Researcher: A loop tryptophan sits among acidic residues at this site on the target, a DUF2750 domain-containing protein from Bacillales. The binder is a nanobody, numbered sequentially along its chain.

Target: MKIQKKLPKYKLQPLRIPSGWETSYNSLTELDPELLNKDDYDKWLNFTEDLLQIKNSKKNILLDVGWYPEADPEGVYGLDVVEDFNWENPVTSFETKQKGELIEKIELLMWQLS

Starting nanobody: EVQLVESGGGLVQPGGSLTLSCAASGSTSRIHRRAWYRQAPGKKRELVAGILNTGETEYMDSVKGRFTISRDNAKNSVYLQMNSLRAEDTAVYYCTAGTKREHRHGFDQYWGQGTLVTVSS

Predicted structure:
């Protein structure tokens, strides 16, 4: 049985990832929710609760990004920072509908927490 | 709601091995994270190992290289393979599942009843 591999319809969003950080999961595409119509149903399927996970293993820090509610044009990106595997109490949380603001926040956090 | 049932605990000699299992039922499609915690008498509960829905794993330092968490999505189950067991591994082990909240970021955590592991000569 072969491994099922999704071919992305859209390119992944470029990120500036500094030394010490690595992606463990990435399905954050180039699609910008502010540029979509609510009836772009097929495109909204790319907006899941599991978009991006980036970690710094030496610091035991993980950034977790998703869209909430899943596939909902009225949703938002949510970002949680988890230190020392304490998923019950993220140390920082952030919400936005704006992809630019999300990307800036992700990159800023990686530099600040390095 | 998620229900969790652990099994596989018992008495084992130092240096031995044991496999814990945890089956999940109920609303399992929203599970983001599965984990094992343990609590020894008189001690705080501590994370032993975790696995995210993406496959990424986490381990406490004292068990790295000895314990392995794994997942079987077809059975909605996670396992903890414990090798080279030591007396200090004696504890009640709890299976947990974390779910992402639907309307906003954040997590809800569910717990099993626990299974006792005793490492003794």

Modeller: All the structures and binding effects I describe are computed, with no laboratory measurement behind them. Each mutant is built on and compared with the best design so far, the incumbent.

Researcher: Summarise the binding consequence of K100R/R104L.

Modeller: Greatly reduced predicted binding. In the binder's CDR3, K100 forms salt bridges with target D50 and D64, while R104 only grazes target Y68 and E95. The mutant has no reliable pose, and neither substitution can be blamed alone.

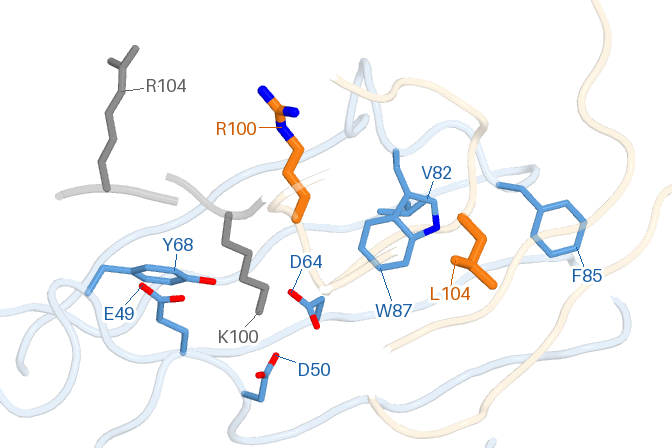
K100R/R104L overlaid on the incumbent's pose, with old side chains gray, new ones orange, and target residues including D50, D64 and Y68 blue. In every panel, a dashed line is a polar contact in that particular model; the description keeps to bonds found in a majority of the models.

Researcher: What does R104I do to binding?

Modeller: It sharply weakens predicted binding, leaving the pose uncertain. The arginine's slight contacts don't explain that, though its charge may suit this acidic site.

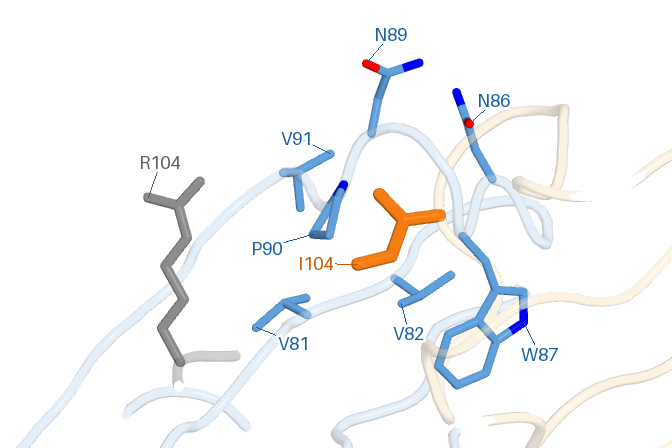
R104I overlaid on the incumbent's pose, with target V82, W87 and P90.

Researcher: Should I prioritize R30W/H32R?

Modeller: No particular reason; predicted binding is about unchanged. In CDR1, position 30 loses its salt bridge to target E49, while position 32 trades a hydrogen bond to target D50 for salt bridges with D50 and E70. The pose shifts, and the gains and losses may cancel.

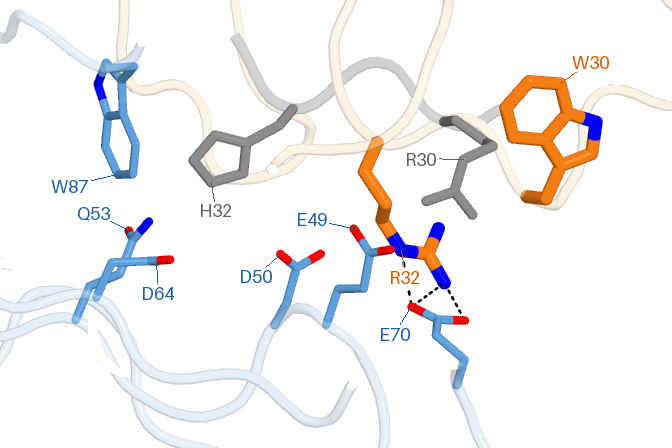
R30W/H32R with target E49, D50 and E70.

Researcher: Summarise the effect of T54Y/Q109R.

Modeller: Reduced predicted binding. In CDR2, T54 rests against target Y25 and hydrogen-bonds to Q53; in CDR3, Q109 hydrogen-bonds to target E88. Larger side chains may fit poorly, but the mutant cannot be placed reliably, and the two effects are inseparable.

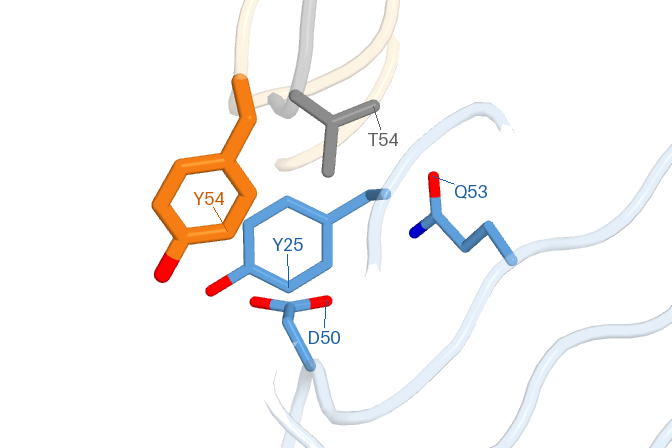
T54Y with target Y25, D50 and Q53.

Researcher: What does K100S do?

Modeller: It greatly weakens modelled binding, and no dependable pose emerges. Besides its two salt bridges, the lysine hydrogen-bonds to target Y68 and the E49 backbone. Serine probably lacks both the reach and the charge to replace it.

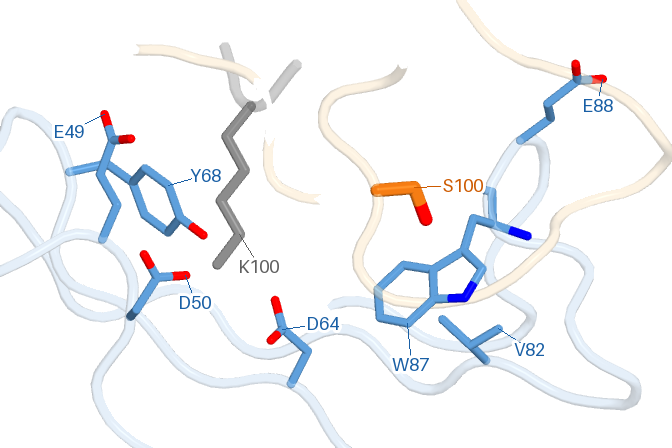
K100S overlaid on the incumbent's pose, with target E49, D50, D64 and Y68.

Researcher: Should I prioritize H103F?

Modeller: No, predicted binding falls. This CDR3 histidine only brushes target Y68 and P69, and the mutant's placement is uncertain, so the contacts offer no explanation.

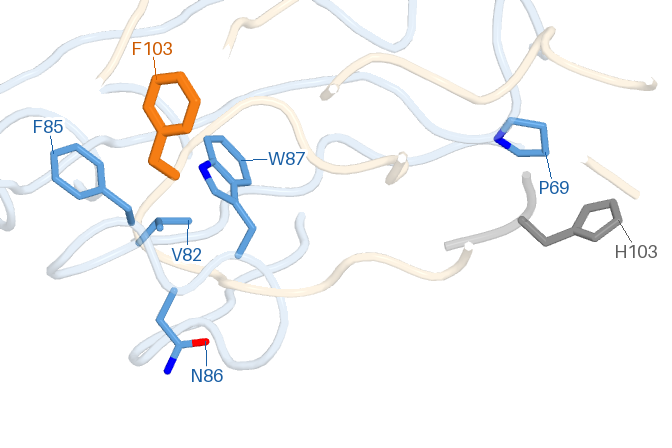
H103F overlaid on the incumbent's pose, with target P69, F85 and W87.

Researcher: Sum up R104F for me.

Modeller: Reduced binding is predicted, without a trustworthy pose. Phenylalanine keeps the position bulky, so size alone seems not to replace the lightly contacting arginine.

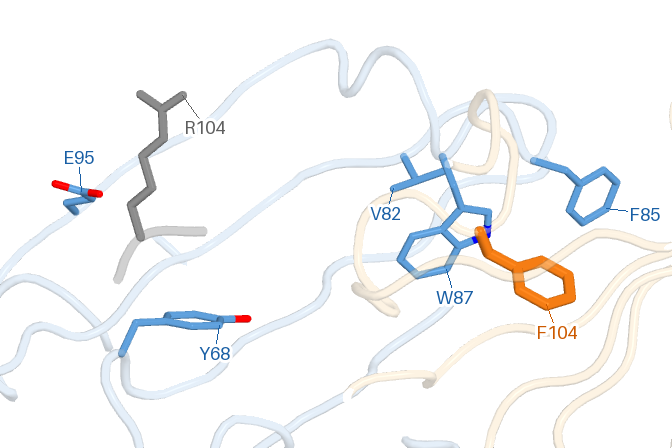
R104F overlaid on the incumbent's pose, with target Y68, W87 and E95.

Researcher: What does R104Y do?

Modeller: It weakens predicted binding, again with an unsettled pose. Isoleucine, phenylalanine and tyrosine all remove a positive charge, a plausible common cause. The starting design remains the incumbent.

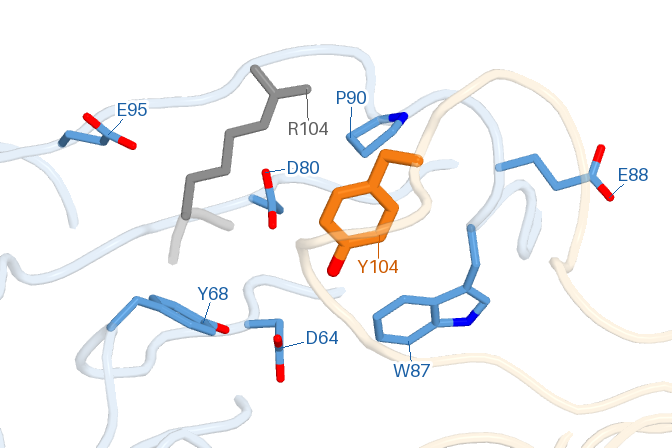
R104Y overlaid on the incumbent's pose, with target Y68, D80 and E95.

Researcher: Should I prioritize E58L?

Modeller: Yes, predicted binding rises greatly, and this becomes the incumbent. The CDR2 glutamate lies against target F85 and hydrogen-bonds to W87. Leucine instead contacts target N60, while binder R33, A35 and L52 gain packing against F85. Removing a charge beside that aromatic ring may let the surfaces settle together.

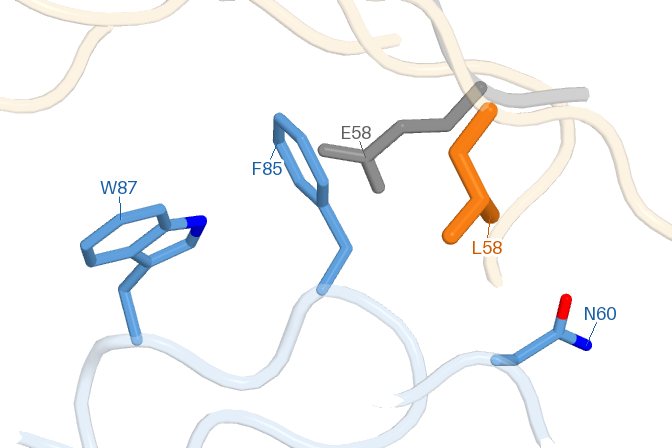
E58L with target N60, F85 and W87.

Researcher: Summarise the consequence of R33I.

Modeller: Greatly reduced predicted binding. Either side chain at this CDR1 position touches target F85 and W87. Elsewhere, despite some new contacts, binder A35 loses target F85, and binder F107 loses target D80 and P90. Those losses or the missing charge may be responsible.

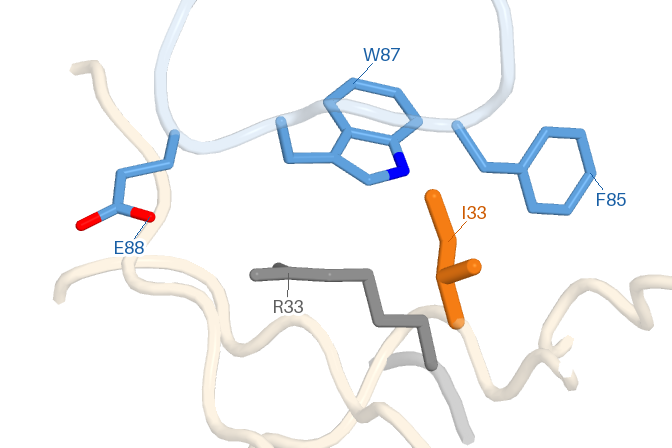
R33I with target F85, W87 and E88.

Researcher: What does E56T do to binding?

Modeller: It strengthens predicted binding and joins E58L in the incumbent. This CDR2 position gives up a salt bridge with target K55 for hydrogen bonds to target S24 and Q53, and binder T57 gains a backbone hydrogen bond to K55. The shorter side chain seems to fit these strands better, although binder H105 loses contact with target E95.

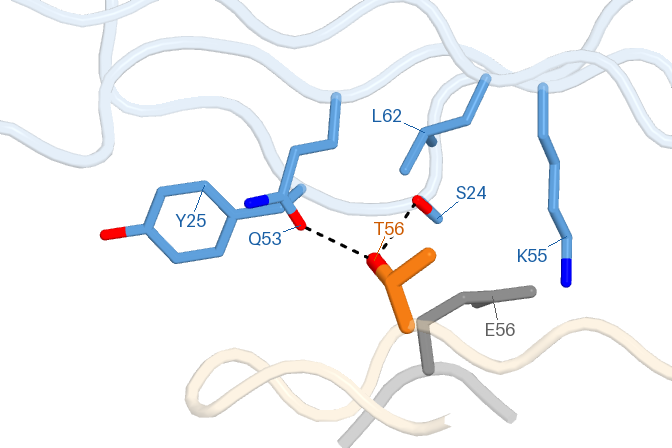
E56T with target S24, Q53 and K55.

Researcher: Should I prioritize R30K?

Modeller: No particular reason; computed binding is much the same. Lysine keeps the charge but loses the salt bridge to target E49 and finds no lasting partner, suggesting that this bridge contributes little.

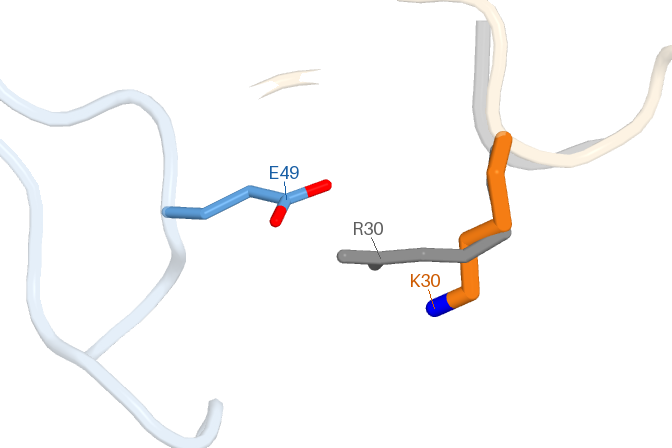
R30K with target E49.

Researcher: Summarise the effect of G50L.

Modeller: Greatly reduced binding is expected. This CDR2 glycine just touches target F85, so a leucine may crowd the ring. That is an inference, since the mutant has no reliable pose.

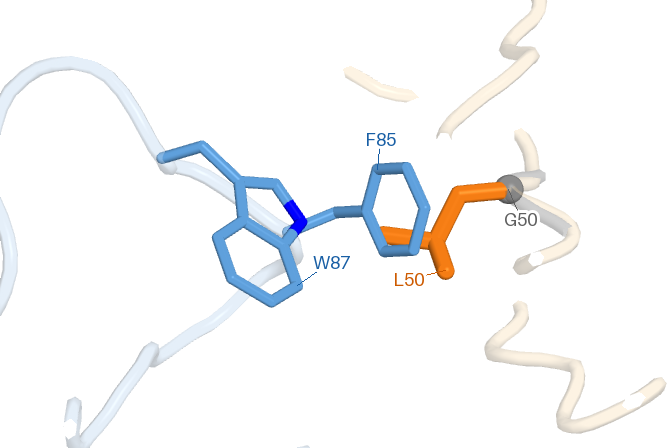
G50L overlaid on the incumbent's pose, with target F85 and W87.

Researcher: What does L58Q do?

Modeller: Nothing notable; predicted binding holds steady, and leucine stays. Glutamine replaces packing against target N60 with hydrogen bonds to the N60 and F85 backbones, and also leans on F85. Since it resembles an uncharged glutamate, losing the charge probably matters more here than adding hydrophobicity.

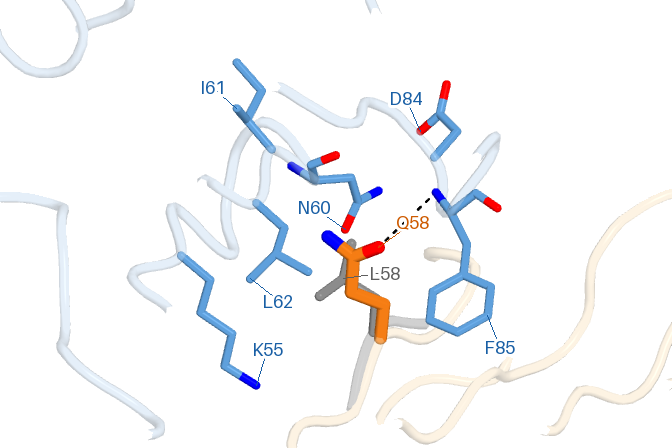
L58Q with target N60 and F85.

Researcher: Should I prioritize R101M?

Modeller: No particular reason; modelled binding hardly moves. This CDR3 arginine only skims target Y68, and methionine makes no persistent contact. Apparently not every positive charge in the loop is needed.

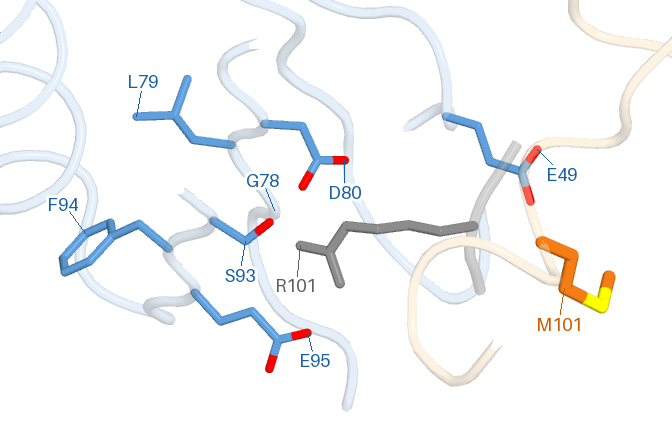
R101M with target E49, D80 and E95.

Researcher: Summarise the consequence of K100R/E102T.

Modeller: Enhanced predicted binding, so both substitutions enter the incumbent. Arginine keeps the salt bridges to target D50 and D64 and the hydrogen bonds to Y68 and the E49 backbone. Threonine packs against target Y68, which the glutamate hardly reaches, and removes a negative charge near an acidic surface. Neither earns the credit alone, but arginine can evidently fit, which casts suspicion on R104L in the earlier pair, albeit in a different background.

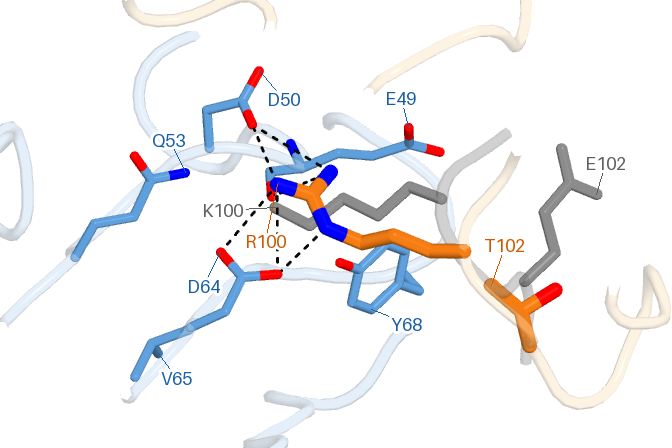
K100R/E102T with target E49, D50, D64 and Y68.

Researcher: What does H32N do to binding?

Modeller: It weakens predicted binding. In this incumbent the histidine has no stable target contact, and neither does asparagine. Binder L47 gains a contact with target D84, which doesn't explain the decline.

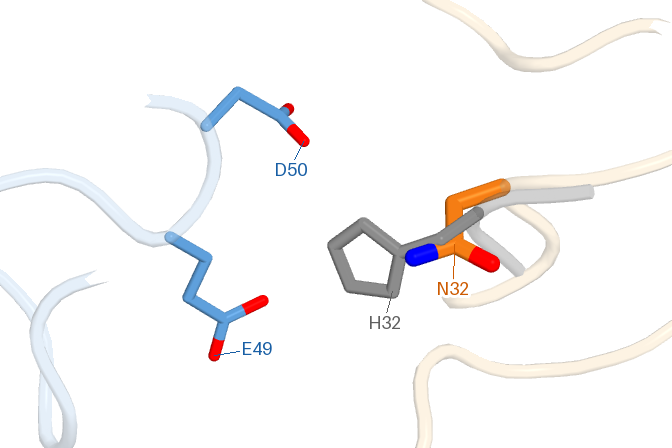
H32N with target E49 and D50.

Researcher: Which design ranks highest overall?

Modeller: The one carrying E56T/L58 and K100R/E102T, with L58 supplied by E58L. It has a confidently modelled interface and is predicted to bind far better than the start.

Its sequence: EVQLVESGGGLVQPGGSLTLSCAASGSTSRIHRRAWYRQAPGKKRELVAGILNTGTTLYMDSVKGRFTISRDNAKNSVYLQMNSLRAEDTAVYYCTAGTRRTHRHGFDQYWGQGTLVTVSS

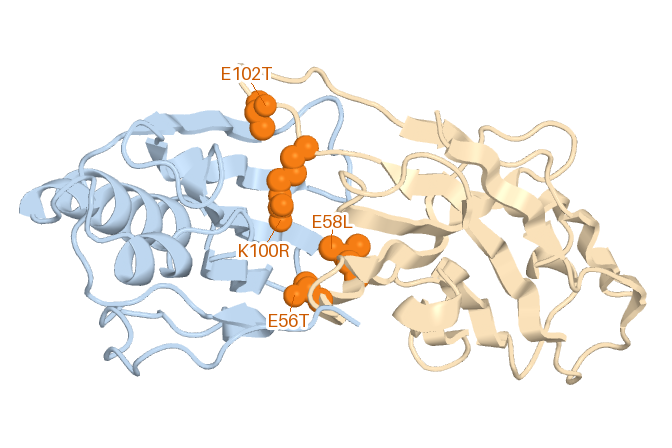
The final complex, with the target pale blue, the binder pale orange, and side chains that differ from the start as orange spheres.

Researcher: What does this target want from a binder?

Modeller: The predictions favor a long, positive side chain at binder position 100, reaching target D50 and D64; the best design pairs arginine there with T102 against target Y68. Around target F85 and W87, they favor the surface formed by binder R33, A35, L47, L52 and F107, with glycine at 50 and an uncharged leucine or glutamine at 58. Small polar side chains, binder T54 and T56, suit the strands around target S24 and Q53.

Binder positions 30 and 101 appear more tolerant. The predictions argue against serine at 100, leucine at 50, isoleucine at 33, and hydrophobic or aromatic replacements for R104, which rests on target P69 in the final model. They also favor keeping binder H32 and H103, since sparse contacts do not guarantee that a residue is free to change.